# Designing a minibinder against thioredoxin

Target, thioredoxin: MAHQLTDADFAEKTAKGHVLIDLYADWCGPCKMMAPIIDEISQEYEGKIAVYKLDVDQNQETPGKFGVSSIPVLVFMNDGEEVGRAVGFQSKDDLEDKFKELGWL

Starting binder: GLERIRREIYEIAKAIMEENGLEVVDEKEFMDALRKIKDEGELANLKRMLKYFRKSKMSTEEKADILRSIIREVLALLNQ

Predicted structure:
């Protein structure tokens, strides 16, 4: 299961390594569809890519910093800096292609 | 072009609803909502998402809940 991320622990949890962040809300249908994909990615890449989920209704600071106005959005971070993002529904293949593009595999 | 993609989206959504015992959304209303989406990339993403969803291993109850949310989001476009 992908771990929850909050505004409070964002900086600590994303400071090092390869981090994927799923920005979601409980009311968002496409976000719900991606949830099992995100969980699968989290398990498969444990130790290589840290995978988090952030609830945008409970955490408003982080989406603001990234200028996120719609969801789902996936943010790809390396050592505390954004290196990419994907807007809208993403399949497992879409995410793995992005990992290859970023050199994370 | 775009109208064909919208038609395909509707047919996939309808199939998922039928396969899961749900009341099929009104065709005219749903198509009118899809016509509010002008971007081909957005329509393509929605189509890909529904195709993935149809093949998913989720239970009928999980699929019903998620599909109702997606339909509601699409229909909400009529209020913009």
């Amino acid at each position: 299961m992908a771990h929850q991320l909050t505004d409070a622990d964002f900086a600590e949890k994303t400071a090092k390594g390869h981090v994927l962040i799923d920005l979601y809300a409980d009311w968002c249908g496409p976000c719900k569809m991606m949830a099992p994909i995100i969980d699968e990615i989290s398990q498969e890449y444990e130790g290589k890519i840290a995978v988090y989920k952030l609830d945008v209704d409970q955490n408003q600071e982080t989406p603001g910093k990234f200028g996120v106005s719609s969801i789902p959005v996936l943010v790809f971070m390396n050592d505390g800096e954004e290196v990419g993002r994907a807007v809208g529904f993403q399949s497992k293949d879409d995410l793995e292609d992005k990992f290859k593009e970023l050199g994370w595999l | 072009g775009l109208e064909r993609i919208r038609r395909e989206i509707y047919e996939i959504a309808k199939a998922i609803m039928e396969e899961n015992g749900l009341e099929v959304v009104d065709e005219k209303e749903f198509m009118d909502a899809l016509r509010k989406i002008k971007d081909e990339g957005e329509l393509a993403n929605l189509k890909r998402m529904l195709k993935y969803f149809r093949k998913s291993k989720m239970s009928t109850e999980e699929k019903a809940d998620i599909l109702r949310s997606i339909i509601r989001e699409v229909l909400a476009l009529l209020n913009q």

All structures and effects on binding described here are computed predictions, plausible but never measured.

## 1. Y52M and E73F

Binder Y52, in helix 3, rests against target M33, I37 and F89, while E73, in helix 4, hydrogen-bonds to the backbone of target G29. Applied together, Y52M and E73F are predicted to yield a looser binder, so the starting design remains the parent. The variant has no reliable docked position. Losing either the ring or the hydrogen bond could be responsible.

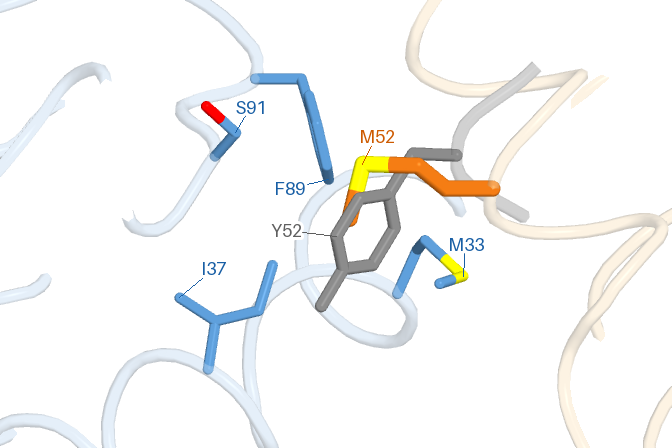
Y52M beside target M33, I37 and F89, with the old side chain gray, the new one orange and target residues blue. The close-ups each come from a single predicted structure, whose polar contacts are dashed; only those that persist from model to model count as bonds in the text.

## 2. F53Y, M58F, I66V and E73R

Binder F53 touches target M33, which loop residue M58 only grazes. Binder I66 contacts target K32 and M33, and E73 bonds to G29. The changes F53Y, M58F, I66V and E73R are predicted to reduce affinity and are dropped. No dependable complex emerges. Three of them reshape the surroundings of M33, but none can be singled out.

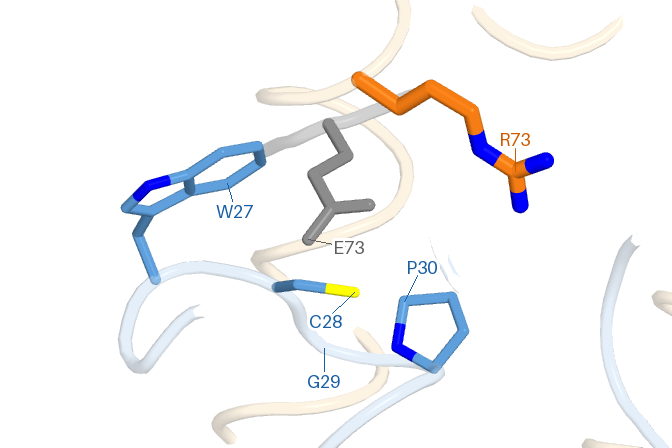
E73R, overlaid on the parent's pose, near target W27, C28, G29 and P30.

## 3. Y52R

Y52R alone replaces the binder ring that spans target M33, I37 and F89. Predicted binding is lower, and the parent stays. The variant's placement is uncertain, probably because a flexible, charged arginine is a poor cover for this nonpolar patch.

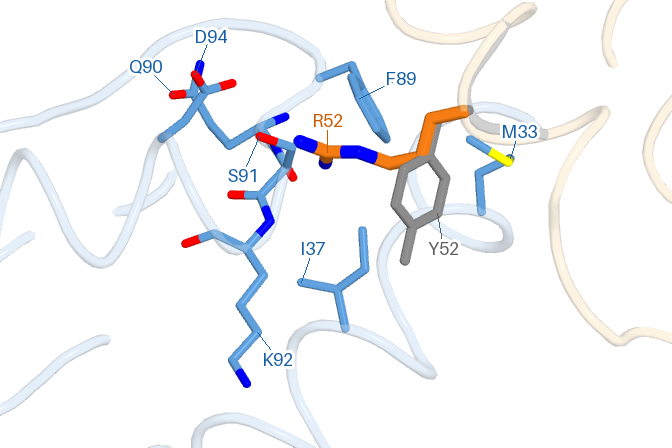
Y52R, overlaid on the parent's pose, near target M33, I37, F89 and D94.

## 4. N45F, R48K, D65W and E73V

Binder N45 touches target F89 and hydrogen-bonds to its backbone, and R48 forms a salt bridge with target D94. Binder D65 has no stable partner, while E73 bonds to G29. Together, N45F, R48K, D65W and E73V are expected to give a looser binder and are discarded. Docking is unreliable. Lysine preserves the charge, but phenylalanine and valine side chains cannot hydrogen-bond, which may explain the decline.

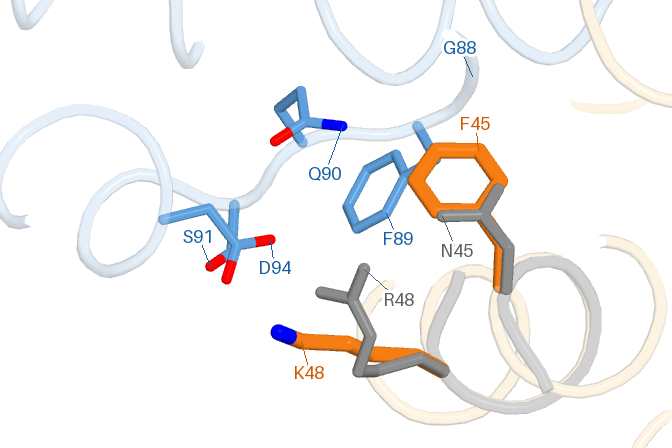
N45F and R48K, overlaid on the parent's pose, near target G88, F89 and D94.

## 5. Y52L

Y52L puts an aliphatic side chain where the binder's tyrosine meets target M33, I37 and F89. The change is computed to reduce affinity, so tyrosine stays. Again the variant cannot be placed with confidence. With the arginine result, this suggests that hydrophobicity alone is insufficient and that the site needs tyrosine's reach or flat shape.

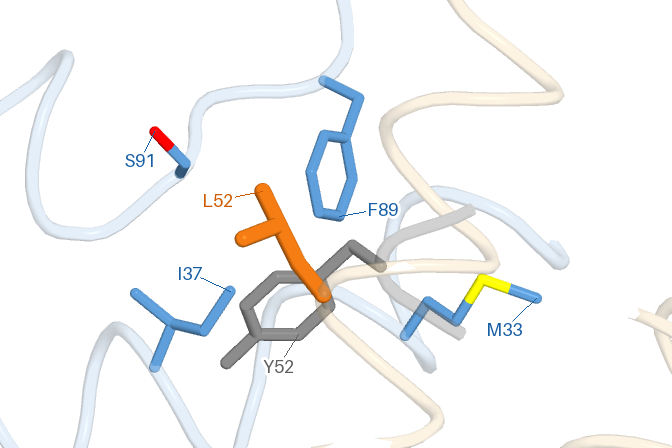
Y52L beside target M33, I37, F89 and S91.

## 6. N45W, R48I, F53V and S69Y

Binder N45, R48 and F53 engage target F89, D94 and M33, respectively, and S69 hydrogen-bonds to target K32. For N45W, R48I, F53V and S69Y, predicted binding is lower, and the parent is retained. No trustworthy arrangement is found. The set removes a salt bridge and swaps small polar residues for bulky rings, either of which could disturb the fit.

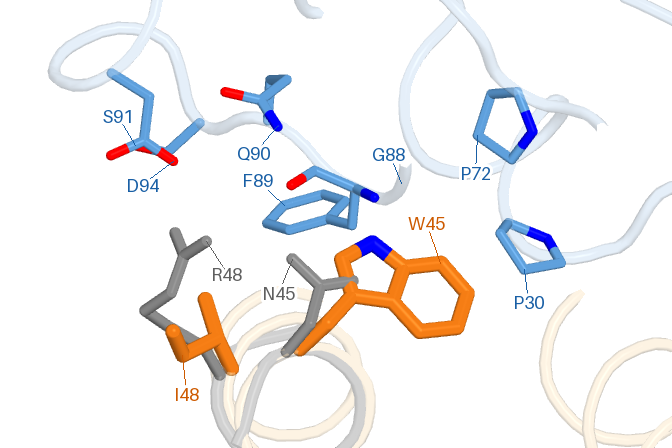
N45W and R48I, overlaid on the parent's pose, near target G88, F89 and D94.

## 7. N45F, R48S, Y52R and S69D

Binder N45 and Y52 both touch target F89, R48 pairs with D94, and S69 bonds to K32. Applying N45F, R48S, Y52R and S69D is predicted to loosen binding, so none is kept. The binding geometry is unresolved. Y52R is already unfavorable alone, so this variant says little about the other changes.

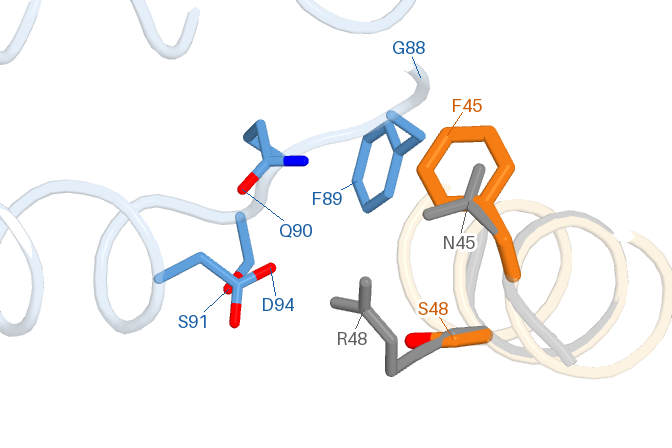
N45F and R48S, overlaid on the parent's pose, near target G88, F89 and D94.

## 8. L46W

Binder L46 lies in helix 3 and makes no lasting contact with the target. L46W is predicted to enhance affinity, and this variant becomes the parent. The tryptophan reaches target P30, while binder M58 settles against target M33 and M49 loses its contact there. The gain probably comes from the broad indole covering a proline that leucine does not reach.

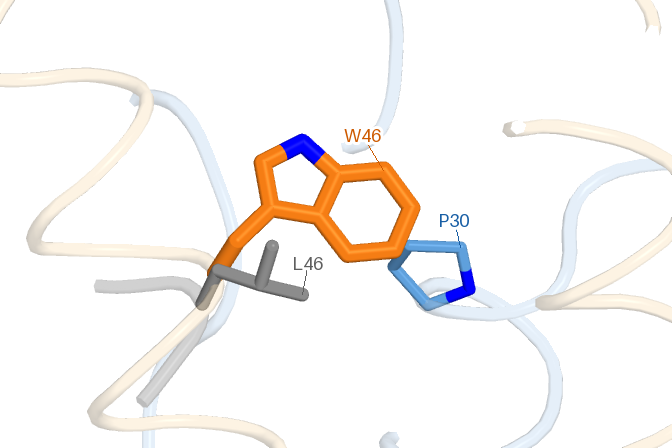
L46W beside target P30.

## 9. F53M and E73V

Binder F53 lies against target M33, and E73 holds the backbone of target G29. For F53M with E73V, predicted binding is lower, and the L46W parent stands. The variant finds no secure placement. Valine's inability to make the backbone hydrogen bond is a plausible cause, though the changes are not separated here.

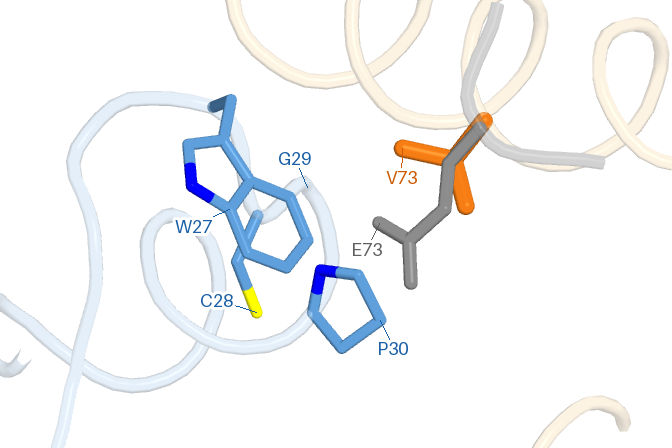
E73V near target W27, C28, G29 and P30.

## 10. R48K and F53M

Binder R48 pairs with target D94, and F53 contacts target M33. Applied to the parent, R48K and F53M are predicted to yield a much tighter binder, and both are carried forward.

K48 keeps the salt bridge and also leans on target F89, while M53 still touches M33. Elsewhere, binder M49 regains M33, I66 reaches G29, and E73 meets C28. A flexible methionine may let the helices seat more closely, but neither change is tested alone. Both appear in earlier rejected variants alongside E73V, which casts suspicion on that valine.

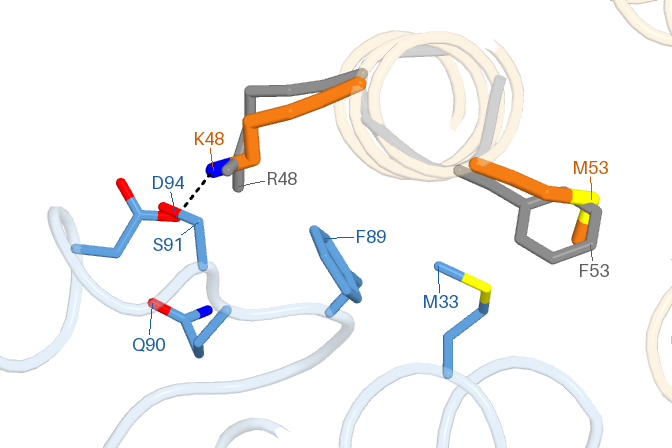
R48K and F53M beside target M33, F89 and D94.

## 11. W46L, K48E, M49Q and D65G

Binder W46 covers target P30, K48 engages F89 and D94, and M49 touches P30, M33 and F89. In this parent, D65 forms a salt bridge with target K32. W46L, K48E, M49Q and D65G are predicted to reduce affinity sharply and are rejected. No credible complex remains. Likely contributors are the lost indole, a negative charge facing D94, a polar amide in a nonpolar patch and a helix-weakening glycine.

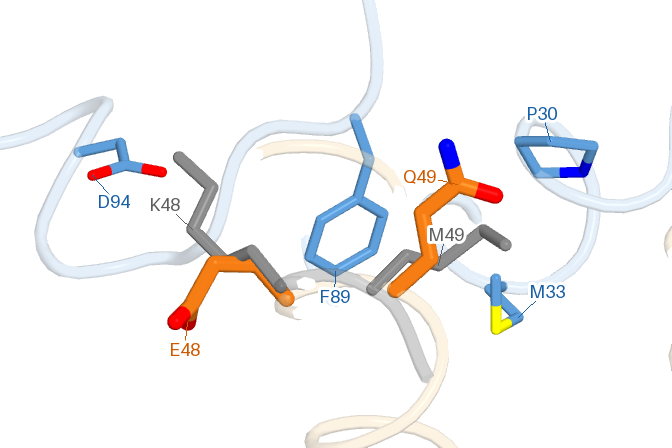
M49Q and K48E near target P30, M33, F89 and D94.

## 12. D65V

D65V alone replaces the binder carboxylate that pairs with target K32. Predicted binding is lower, so aspartate stays. Valine finds no stable partner, binder I66 loses target G29, and S69 shifts its hydrogen bond from K32 to the backbone of W27. The salt bridge probably helps hold helix 4 in position.

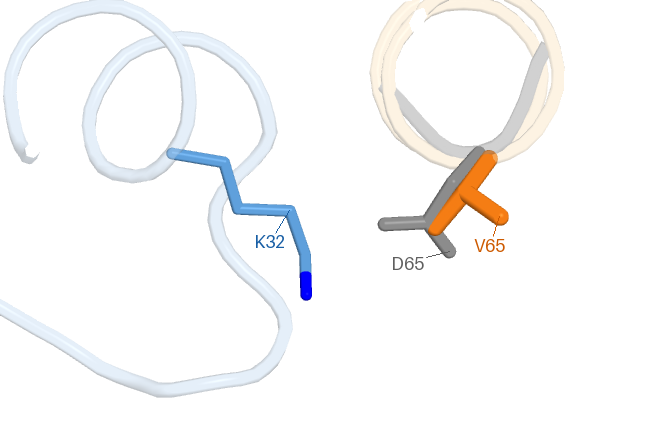
D65V near target K32.

## 13. M49V, D65I, I66A and S69H

Binder M49 touches target P30, M33 and F89, and I66 touches G29, K32 and M33. Binder D65 and S69 both make polar contacts with K32. M49V, D65I, I66A and S69H are expected to yield a far looser binder, leaving the parent in place.

V49 keeps P30 and F89 but loses M33, A66 only brushes G29 and M33, and I65 has no steady partner. H69 lies against W27 and K32 and bonds to the W27 backbone. These additions apparently cannot offset the thinner packing and missing salt bridge.

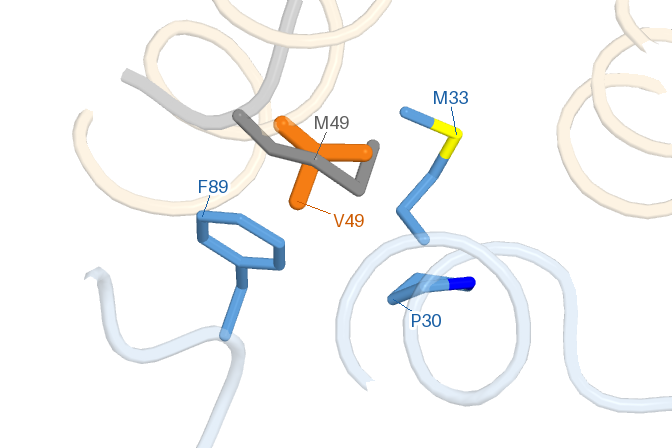
M49V beside target P30, M33 and F89.

## 14. E11D, M58L, S69A and E73Q

Binder E11, in helix 1, has no regular target contact, and M58 touches target M33. Binder S69 bonds to K32, while E73 touches C28 and bonds to the G29 backbone. E11D, M58L, S69A and E73Q are predicted to enhance affinity, and the variant becomes the parent.

D11 stays out of contact, L58 retains M33, and A69 rests against K32. Q73 preserves the G29 hydrogen bond and now touches W27, while binder I66 loses G29. Alanine may stabilize the helix, and neutral glutamine may be easier to bury than glutamate, but the credit cannot be divided.

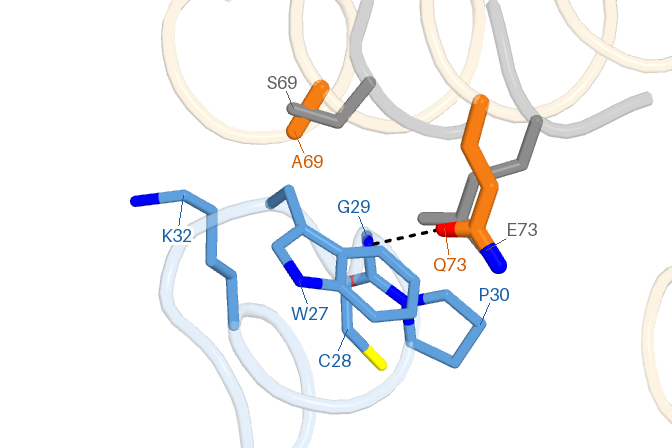
E73Q and S69A beside target W27, G29 and K32.

## 15. M49L, Y52F, M53P and Q73I

Binder M49, Y52 and M53 surround target M33, with Y52 also reaching I37, F89 and S91. Binder Q73 engages W27 and G29. For M49L, Y52F, M53P and Q73I, predicted binding is much lower, and the parent is kept. The variant cannot be docked reliably. Proline probably distorts helix 3, and isoleucine cannot bond to G29, so the milder Y52F and M49L cannot be judged.

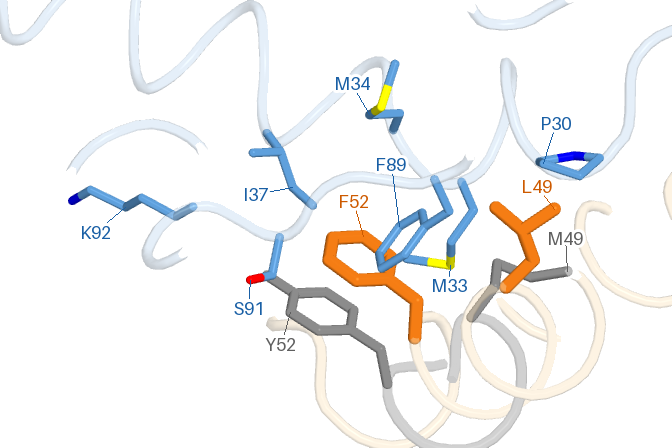
Y52F and M49L, overlaid on the parent's pose, near target P30, M33, I37 and F89.

## 16. L78K

Binder L78 sits near the end of helix 4 without a persistent target contact. L78K is predicted to yield a binder about equivalent to the parent and is not adopted. Lysine also stays clear of the target, which likely explains the indifference.

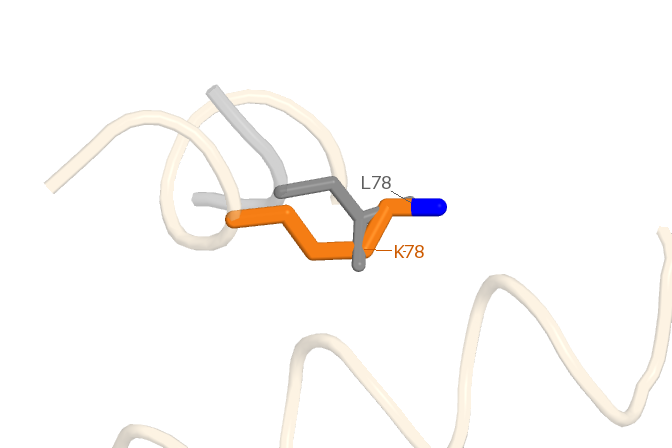
L78K, with no target residue close enough to be drawn.

## The resulting design and what thioredoxin favors

The best design is variant 14, which carries E11D, L46W, R48K, F53M, M58L, S69A and E73Q. Its interface is modelled with confidence, and it is predicted to bind far better than the starting design.

Final binder: GLERIRREIYDIAKAIMEENGLEVVDEKEFMDALRKIKDEGELANWKKMLKYMRKSKLSTEEKADILRAIIRQVLALLNQ

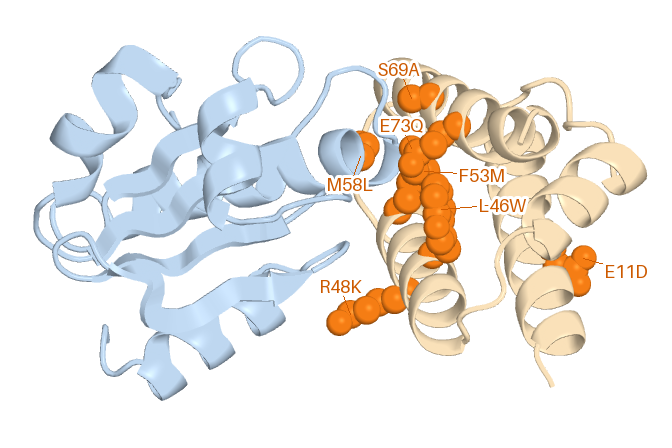
The final complex, with the target pale blue, the binder pale orange and side chains that differ from the start as orange spheres.

The predictions favor broad nonpolar coverage of target P30, M33, I37 and F89. Single changes support tyrosine at binder position 52 and tryptophan at 46. Binder M49, M53, L58 and I66 complete the cover around M33, and I70 lies against G29.

Around this core, the predictions favor complementary charges: lysine at binder 48 facing target D94, and aspartate at 65 facing K32. Amides at binder 45 and 73 hydrogen-bond to the backbones of target F89 and G29, and a small residue suits 69. Among these, only position 65 is tested alone.

The changes most clearly to avoid are leucine or arginine at binder 52 and valine at 65. Combined variants also argue, less directly, against nonpolar replacements at 45 and 73, loss of the positive charge at 48, shorter side chains at 49 and 66, and proline within helix 3.